# Side-chain preferences of a minibinder against a HEPN domain protein

A lone methionine sits on a loop of the target site, in a patch of leucines and isoleucines on a surface that also carries glutamates and arginines. The target is a Cthe-2314-like HEPN domain-containing protein from Pseudomonadota, and the 64-residue binder meets it with two helices and their connecting loop. All structures and binding outcomes here are computed, not measured, and may be mistaken.

Target sequence: MSNNKTPIIYDFDPRNLPAEYLHAIGLVTAACAQTESVLQDLIGALLEIDNAKTIALTTHMSFPLKNDILRTLAEIEAPDIKELDKLDELLDAVKQALDKRNTIVHNAFAIHPDTREVFSLRAKARGSLQYDLKKIPVQEIEHDAATIYQAGVDIMSFMISRGLSPQLRTTPLRGSVKRGVKARKERNDT

Starting binder: MTEEEIEERREMLAVLLRWKSKLENVLRVFEANPGASPEVIEKVEGKLRRIEDEIAQVEAELAS

Predicted starting complex, target first:
């Protein structure tokens, strides 16, 4: 009978991941690229610049920077408080979705040597650096990819329905300022 | 002006000053970015000028 104190030596070779895990991770990567592209399009639409200038401007921007720029431009340009709140909700969903991508793509996968179950390796800082293994079913990765994709689709749908395409949009500034005053009051009341 | 109208103008000024500060930050980010073309910089500068003009107008209304 084996000694139950024998240490478990996990397999970290990604070539040994089951094909369905590699496929799901690929879906996450592809969904993130598409959602990032939609964020670029939204920046270009709000700045009223063409696609080439948008790509040149945004291609090396982090998501936090894109998010800050988007929220600033939207607050100034959004037609009313419901539109601003909707866009804020959509950007929050993108942030949450990209946080899931970071967990999946930036943590190593460990494969149990006997059961072949797949775990995600997390580093924890609790006064010292520690590692934790969380079992991760492939369905969780697939669901995360779908969530990431849907967050991008929801932004694209918002853009189309509100006319936030590359067309020139102008709002009288005095009206936008009054909307901004009203939006701040309504948020404080919530 | 009535007291209500004065308070409205002060609230508008607060919003405009906040927007000016945020756009100034965006402009600094774009100016440091080699991918930001002169047209892109001008788009932000144009938005900033509109806000500055409105600040001046609201300030004039409060001063009269």
């Amino acid at each position: 009978m084996s000694n139950n104190k024998t240490p478990i030596i996990y397999d970290f070779d990604p070539r040994n991941l089951p094909a369905e895990y590699l496929h799901a991770i690929g879906l996450v990567t592809a969904a993130c690229a598409q959602t990032e592209s939609v964020l670029q399009d939204l920046i270009g639409a709000l700045l009223e610049i063409d696609n080439a200038k948008t790509i040149a401007l945004t291609t090396h921007m982090s998501f936090p920077l894109k998010n800050d720029i988007l929220r600033t431009l939207a607050e100034i340009e959004a037609p009313d408080i419901k539109e601003l709140d909707k866009l804020d909700e959509l950007l929050d969903a993108v942030k949450q979705a990209l946080d899931k991508r970071n967990t999946i793509v930036h943590n190593a996968f460990a494969i149990h040597p006997d059961t072949r179950e797949v775990f995600s390796l997390r580093a924890k800082a609790r006064g010292s650096l520690q590692y934790d293994l969380k079992k991760i079913p492939v369905q969780e990765i697939e669901h995360d990819a779908a969530t990431i994709y849907q967050a991008g689709v929801d932004i694209m749908s918002f853009m189309i329905s509100r006319g936030l395409s590359p067309q020139l949009r102008t709002t009288p500034l005095r009206g936008s300022v009054k909307r901004g005053v009203k939006a701040r009051k309504e948020r404080n009341d919530t | 002006m009535t007291e209500e109208e004065i308070e409205e103008r002060r609230e508008m000024l607060a919003v405009l000053l906040r927007w000016k500060s945020k756009l100034e930050n965006v402009l600094r980010v774009f100016e440091a970015n080699p991918g930001a073309s002169p047209e892109v910089i001008e788009k932000v500068e144009g938005k900033l000028r509109r806000i500055e003009d409105e600040i001046a107008q609201v300030e004039a209304e409060l001063a009269s």

Each variant is made from the parent, the best design up to that point, and compared with it.

## The surface around target Val177

The first edit, E54Y, replaces a helix 2 glutamate that lies against target Leu173 and forms a salt bridge with Arg174. Within the binder, this change increases predicted affinity for the target. Tyr54 covers target Leu173, Arg174 and Val177, while binder Met12 and Glu61 lose contact with Arg174. An aromatic ring probably gains more from this largely nonpolar surface than the salt bridges supplied. E54Y is carried forward.

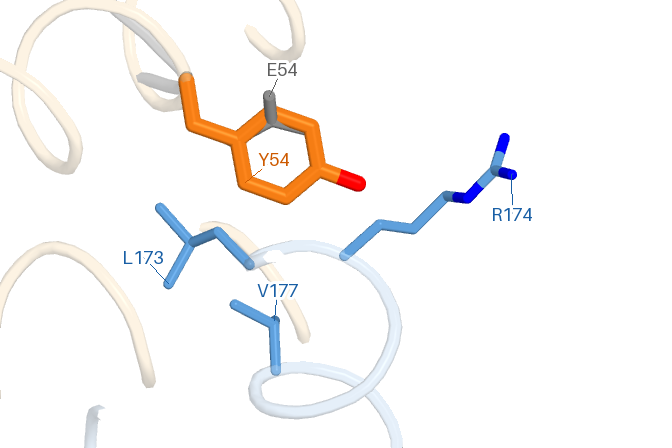
E54Y beside target Leu173, Arg174 and Val177, with the old side chain gray, the new one orange and target residues blue. In every panel, a dashed line is a polar contact in that particular model; the text follows the consensus of the predictions, so the two can differ.

On helix 1, E8W and M12Y replace a glutamate that grazes target Lys178 and a methionine resting on Val177. Grafting them onto the parent greatly loosens its modelled grip. No reliable bound arrangement emerges. The large rings may crowd the target helix, but neither edit is tested alone.

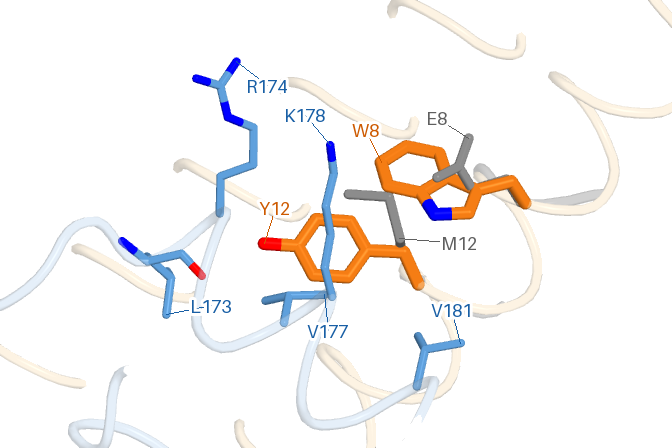
M12Y and E8W, overlaid on the parent's pose near target Val177, Lys178 and Val181.

## The loop end and the face along target Ile76

The next variant combines E8D, F30M, A36M and E39N. Binder Phe30 nestles among target Leu47, Leu57, Met61 and Ile69, and binder Glu39 pairs with target Lys53; Glu8 and Ala36 only brush the target. This variant is predicted to bind far more loosely. Its placement is uncertain, although losing the ring from a hydrophobic patch and removing a salt bridge are both plausible costs.

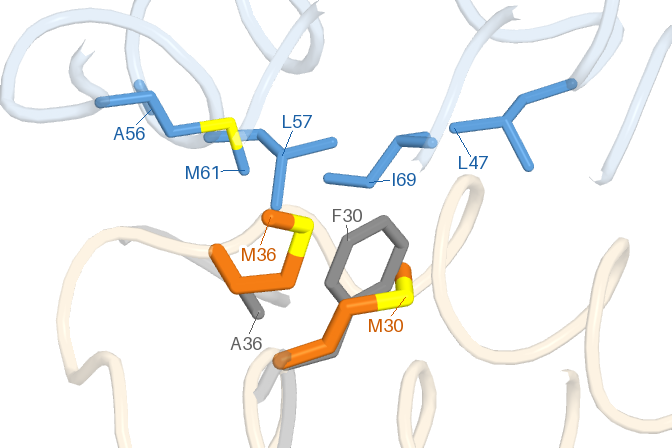
F30M and A36M on the parent's pose, with target Leu47, Leu57, Met61 and Ile69.

R18E, L23T, E31Q and V58I come together. Binder Arg18 pairs with target Glu75 but lies near the like charge of Arg184, and binder Leu23 touches target Ile76; the other edited positions make no lasting contact. The variant is expected to bind much less tightly than the parent. With no dependable model of the complex, the loss cannot be assigned to any one edit.

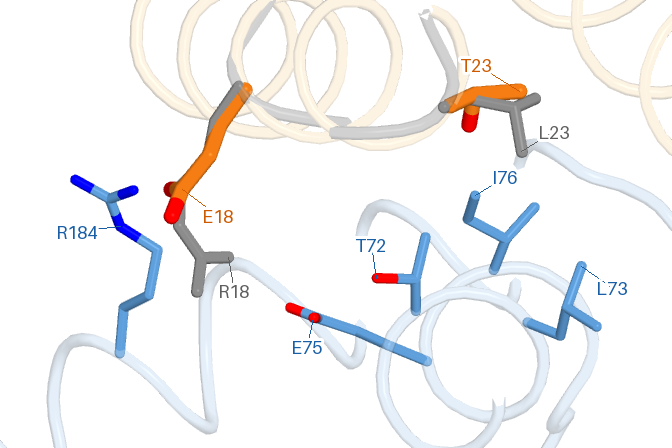
R18E and L23T on the parent's pose, with target Glu75, Ile76 and Arg184.

E11I, L23I, N33E and V40L span the interface. Binder Glu11 meets target Val181 and Lys185, Leu23 meets target Ile76, Asn33 hydrogen-bonds to the backbone of target Leu57, and Val40 sits among target Ile49, Lys53 and Leu57. The resulting binder is a far weaker predicted hit than the parent. Its contacts are unresolved. Glutamate cannot donate a hydrogen bond as asparagine can, and the reshaped aliphatic side chains may fit poorly.

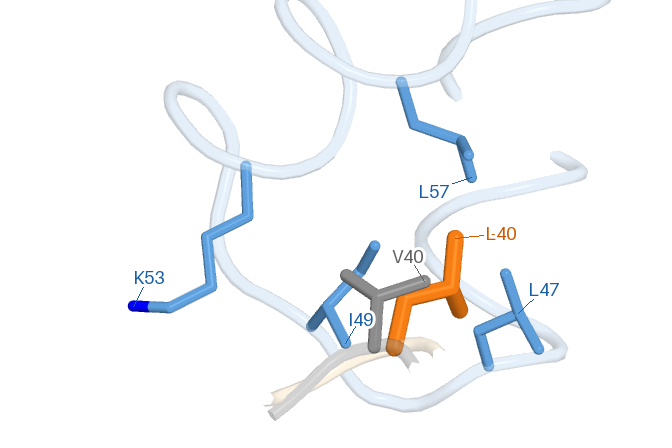
V40L on the parent's pose, with target Leu47, Ile49, Lys53 and Leu57.

L23T alone changes the helix 1 leucine that leans on target Ile76. If this edit is made, binding is predicted to be much poorer. The binder finds no well-defined position. Threonine is shorter and more polar, so this parent, with its particular neighboring side chains, seems to depend on the reach of leucine. The edit could by itself account for the earlier loss in the variant that contained it.

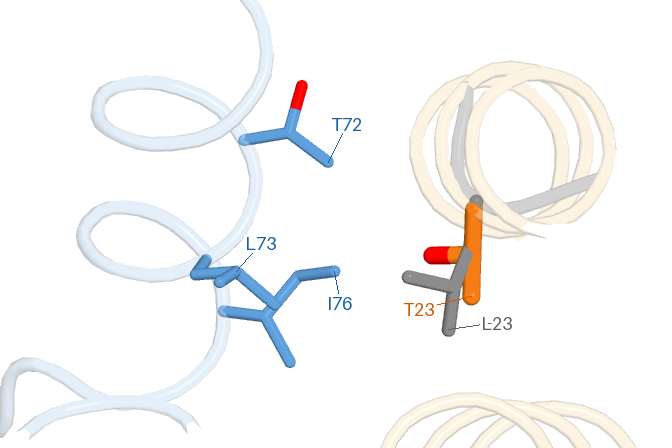
L23T on the parent's pose, with target Thr72, Leu73 and Ile76.

## The charged borders

Another variant carries E11Q, L16Q, K22S and R50Y. Binder Glu11 and Lys22 form salt bridges with target Lys185 and Glu75 respectively, Leu16 rests on target Val177, and Arg50 skims target Thr171 and Leu173. Together these changes sharply decrease computed affinity. No trustworthy contacts can be read, but removing charge pairs while making a hydrophobic contact polar is a possible cause.

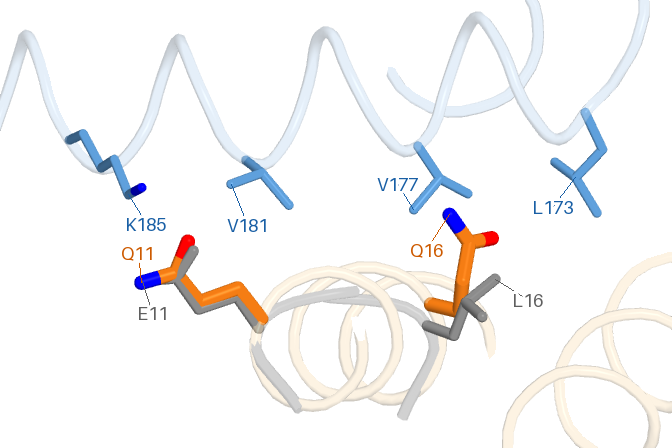
E11Q and L16Q on the parent's pose, with target Val177, Val181 and Lys185.

E11L and R18Y replace the binder's charged partners of target Lys185 and Glu75. With them, V29L and V40L enlarge valines that touch target Leu65 and the patch around Ile49. Adding this set to the parent loosens its predicted grip considerably. The binding mode is unclear, so lost charge pairing cannot be separated from possible crowding.

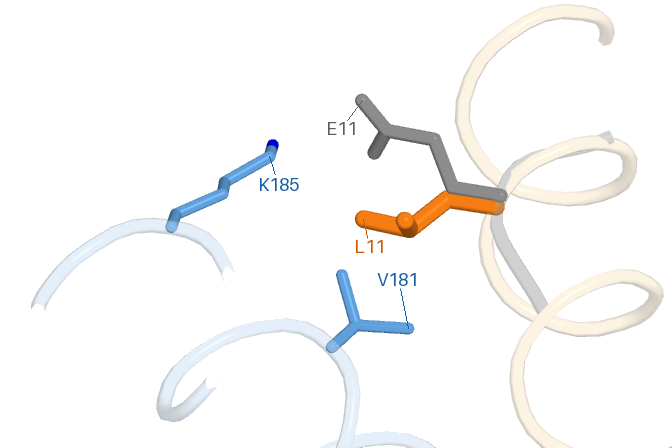
E11L on the parent's pose, with target Val181 and Lys185.

R18H and K43E alter the arginine paired with target Glu75 and a helix 2 lysine lying along target Glu48 and Ile49. With these edits, the binder is modelled as binding far more loosely. No convincing complex results. A carboxylate near target Glu48 may be repelled, although the histidine could also contribute.

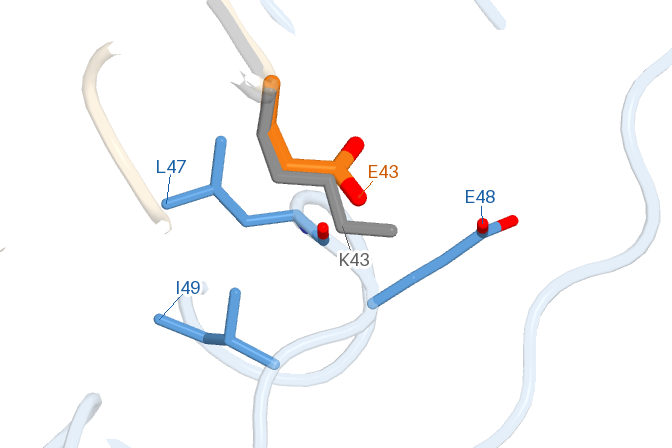
K43E on the parent's pose, with target Leu47, Glu48 and Ile49.

K22R and V40I change a lysine paired with target Glu75 and the valine against target Ile49, Lys53 and Leu57. This variant is predicted to bind less tightly than the parent. Arg22 keeps the salt bridge, adds another to target Asp68 and hydrogen-bonds to target Thr72, while Ile40 retains the valine's neighbors. These contacts do not explain the decline.

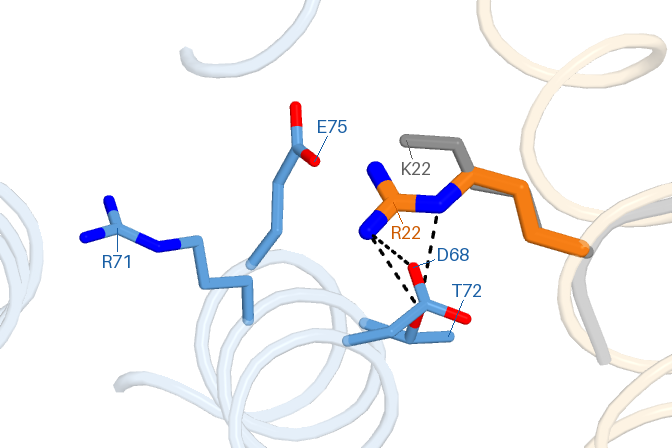
K22R among target Asp68, Arg71, Thr72 and Glu75.

## The center, between target Glu75 and Leu173

L17Y, W19M, V29T and I51V are made together. Binder Trp19 hydrogen-bonds to target Glu75 and lies across Ile76, Ser176 and Val177. Binder Val29 touches target Leu65, Ile51 only just reaches target Ile76 and Leu173, and Leu17 has no regular partner. The edited binder is a stronger predicted hit than the parent.

Met19 settles against target Leu173, Ser176 and Val177, Val51 meets target Leu173, Thr29 keeps target Leu65, and Tyr17 remains unengaged. Elsewhere, binder Glu11 switches from target Lys185 to Arg184, Lys43 pairs with target Glu48, and Lys47 hydrogen-bonds to the backbone of target Leu46. A slimmer, more flexible center may let both helices seat better, though no edit is isolated. All four are carried forward.

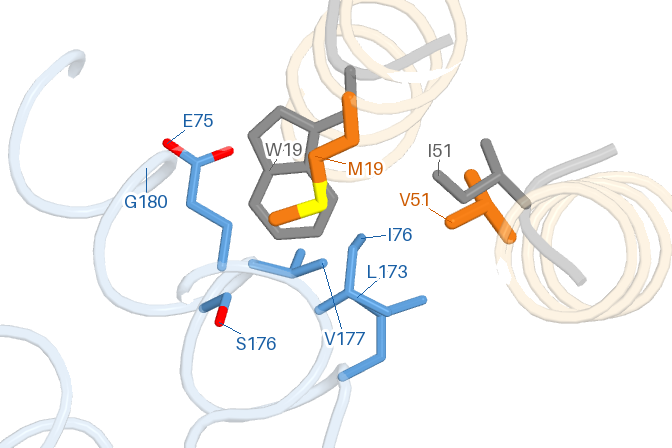
W19M and I51V with target Glu75, Ile76, Leu173, Ser176 and Val177.

E11Q and M19A replace the glutamate touching target Val181 and Arg184 and the methionine against target Leu173, Ser176 and Val177. If both are made, binding is expected to be poorer. Gln11 touches target Arg184 without a salt bridge, and Ala19 makes no persistent contact. Binder Val15, Arg50 and Tyr54 also lose interactions, although Lys43 gains a hydrogen bond to the backbone of target Glu48. An underfilled center, the lost charge, or both may be responsible.

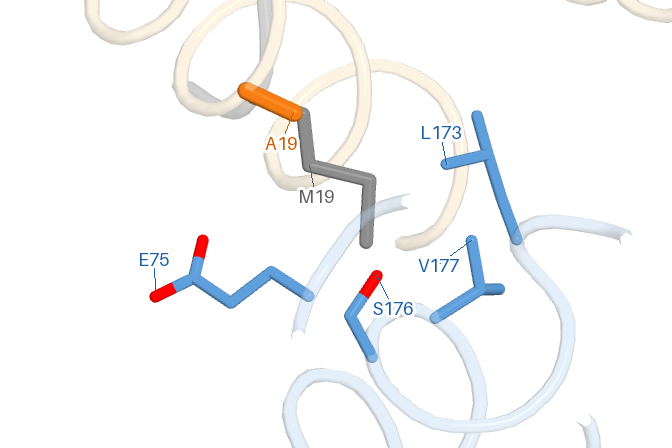
M19A with target Glu75, Leu173, Ser176 and Val177.

## The two helices around target Ile76 and Glu77

A36V, V40A, R50E and Y54H run from the loop along helix 2. Binder Ala36 grazes target Leu57, Val40 touches target Ile49 and Leu57, Arg50 engages target Glu77 and the Ile76 backbone, and Tyr54 covers the surface around target Leu173. These changes greatly decrease the binder's predicted affinity. The complex is poorly defined; repulsion between Glu50 and target Glu77, along with reduced hydrophobic coverage, is a reasonable inference.

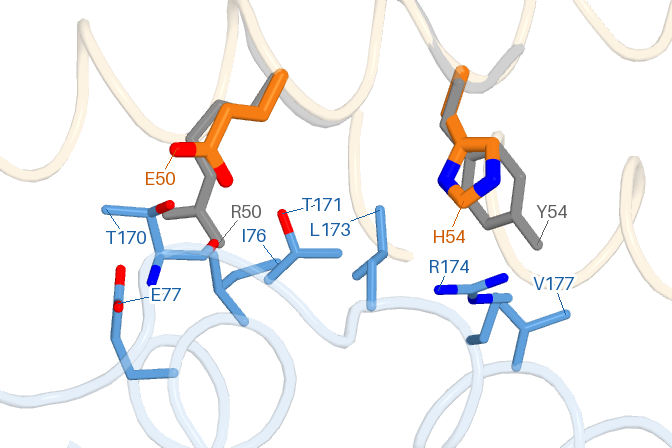
R50E and Y54H on the parent's pose, with target Ile76, Glu77, Leu173 and Arg174.

R18E and L23T are now applied to a parent in which Arg18 has no stable target contact and Leu23 touches target Thr72 and Ile76. The variant is predicted to bind more tightly than the parent. Glu18 forms a salt bridge with target Arg184, and Thr23 still reaches target Ile76. Binder Met19 trades target Ser176 and Val177 for Glu75, while binder Val15 and Lys47 gain packing against target Arg184 and Glu77 respectively.

Both edits belonged to a much weaker predicted binder earlier, and L23T alone was costly there. The intervening edits, perhaps W19M especially, may have changed how helix 1 sits, letting the new charge pair help and threonine be tolerated. Both edits are carried forward.

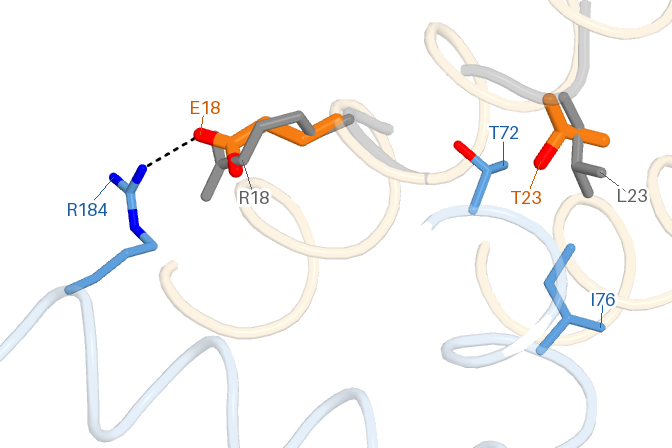
L23T and R18E with target Thr72, Ile76 and Arg184.

R50N and Y54F change the arginine that engages target Ile76, Glu77 and Arg169 and the tyrosine over target Leu173, Arg174 and Val177. Introducing them into the parent loosens its modelled grip. Phe54 keeps the ring's contacts, whereas Asn50 merely brushes target Leu173. Binder Lys22 also loses target Thr72, and Lys47 its backbone hydrogen bond. Losing the arginine is the likelier cause, but a role for the tyrosine hydroxyl is not excluded.

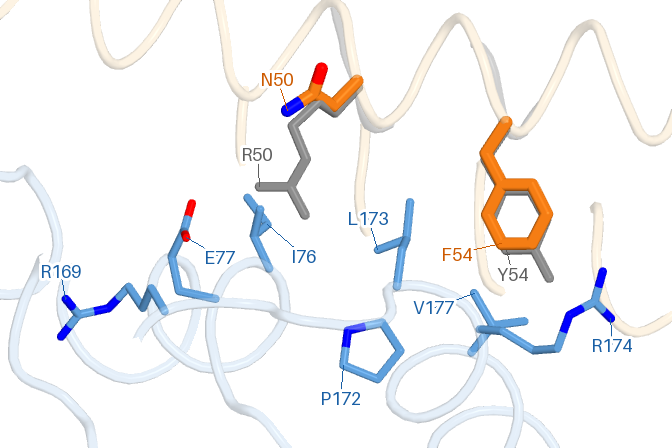
Y54F and R50N with target Ile76, Glu77, Arg169, Leu173 and Val177.

T29N, F30D, K47F and R50Q affect both helices. Binder Thr29 touches target Leu65, Phe30 occupies the patch around target Met61, and Lys47 and Arg50 each pair with target Glu77 and hydrogen-bond to the target backbone. This binder is a far weaker predicted hit than the parent. It has no credible docked position, plausibly because a charge enters a hydrophobic patch while target Glu77 loses its partners.

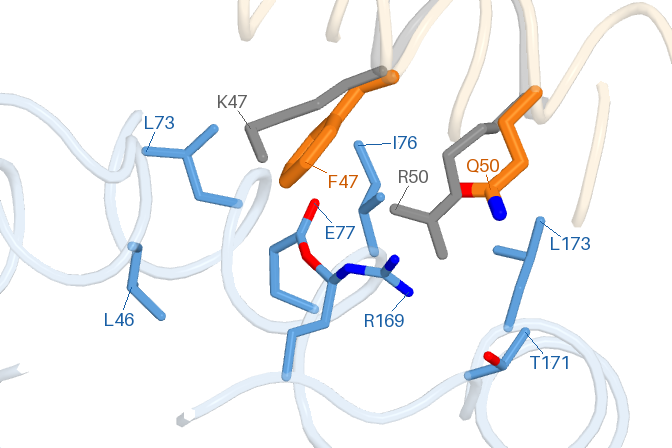
K47F and R50Q on the parent's pose, with target Leu46, Leu73, Ile76 and Glu77.

## The whole interface

The best design carries L17Y, R18E, W19M, L23T, V29T, I51V and E54Y. It is predicted to bind far better than the starting binder, through a confidently modelled interface.

Final binder: MTEEEIEERREMLAVLYEMKSKTENVLRTFEANPGASPEVIEKVEGKLRRVEDYIAQVEAELAS

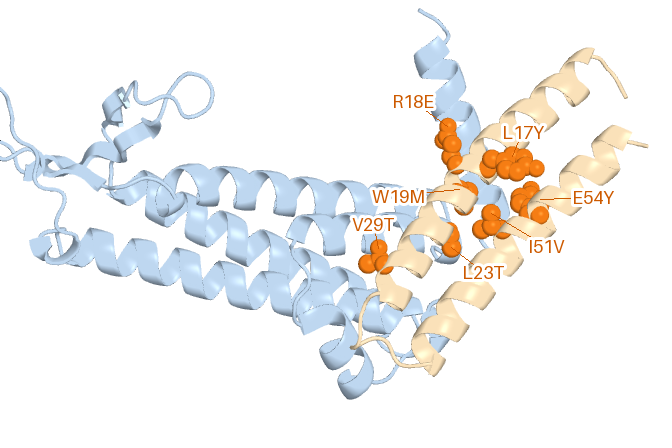
The final complex, with the target pale blue, the binder pale orange and side chains that differ from the start as orange spheres.

The predictions favor aromatic rings on separate hydrophobic patches: binder Phe30 against target Leu47, Leu57, Met61 and Ile69, and binder Tyr54 against target Leu173, Arg174 and Val177. Only the tyrosine's benefit is shown by a single edit. Nonpolar binder residues 12, 15 and 16 cover target Val177, and binder Val40 fits against target Ile49 and Leu57. At binder position 19, the favored designs have methionine rather than tryptophan or alanine.

Around this core, the predictions favor complementary charge. Binder Lys47 and Arg50 face target Glu77, Lys43 faces target Glu48, Lys22 faces target Glu75, and Glu39 faces target Lys53. Binder Glu18, opposite target Arg184, and Thr23 are favored as a pair, and only in the background containing Met19.

Judging mostly from combined edits, the predictions disfavor acidic residues at binder positions 30, 43 and 50, large rings at 8 and 12, and resizing Val40. They also caution against trusting added contacts alone, or assuming that an edit behaves the same way once its neighbors have changed.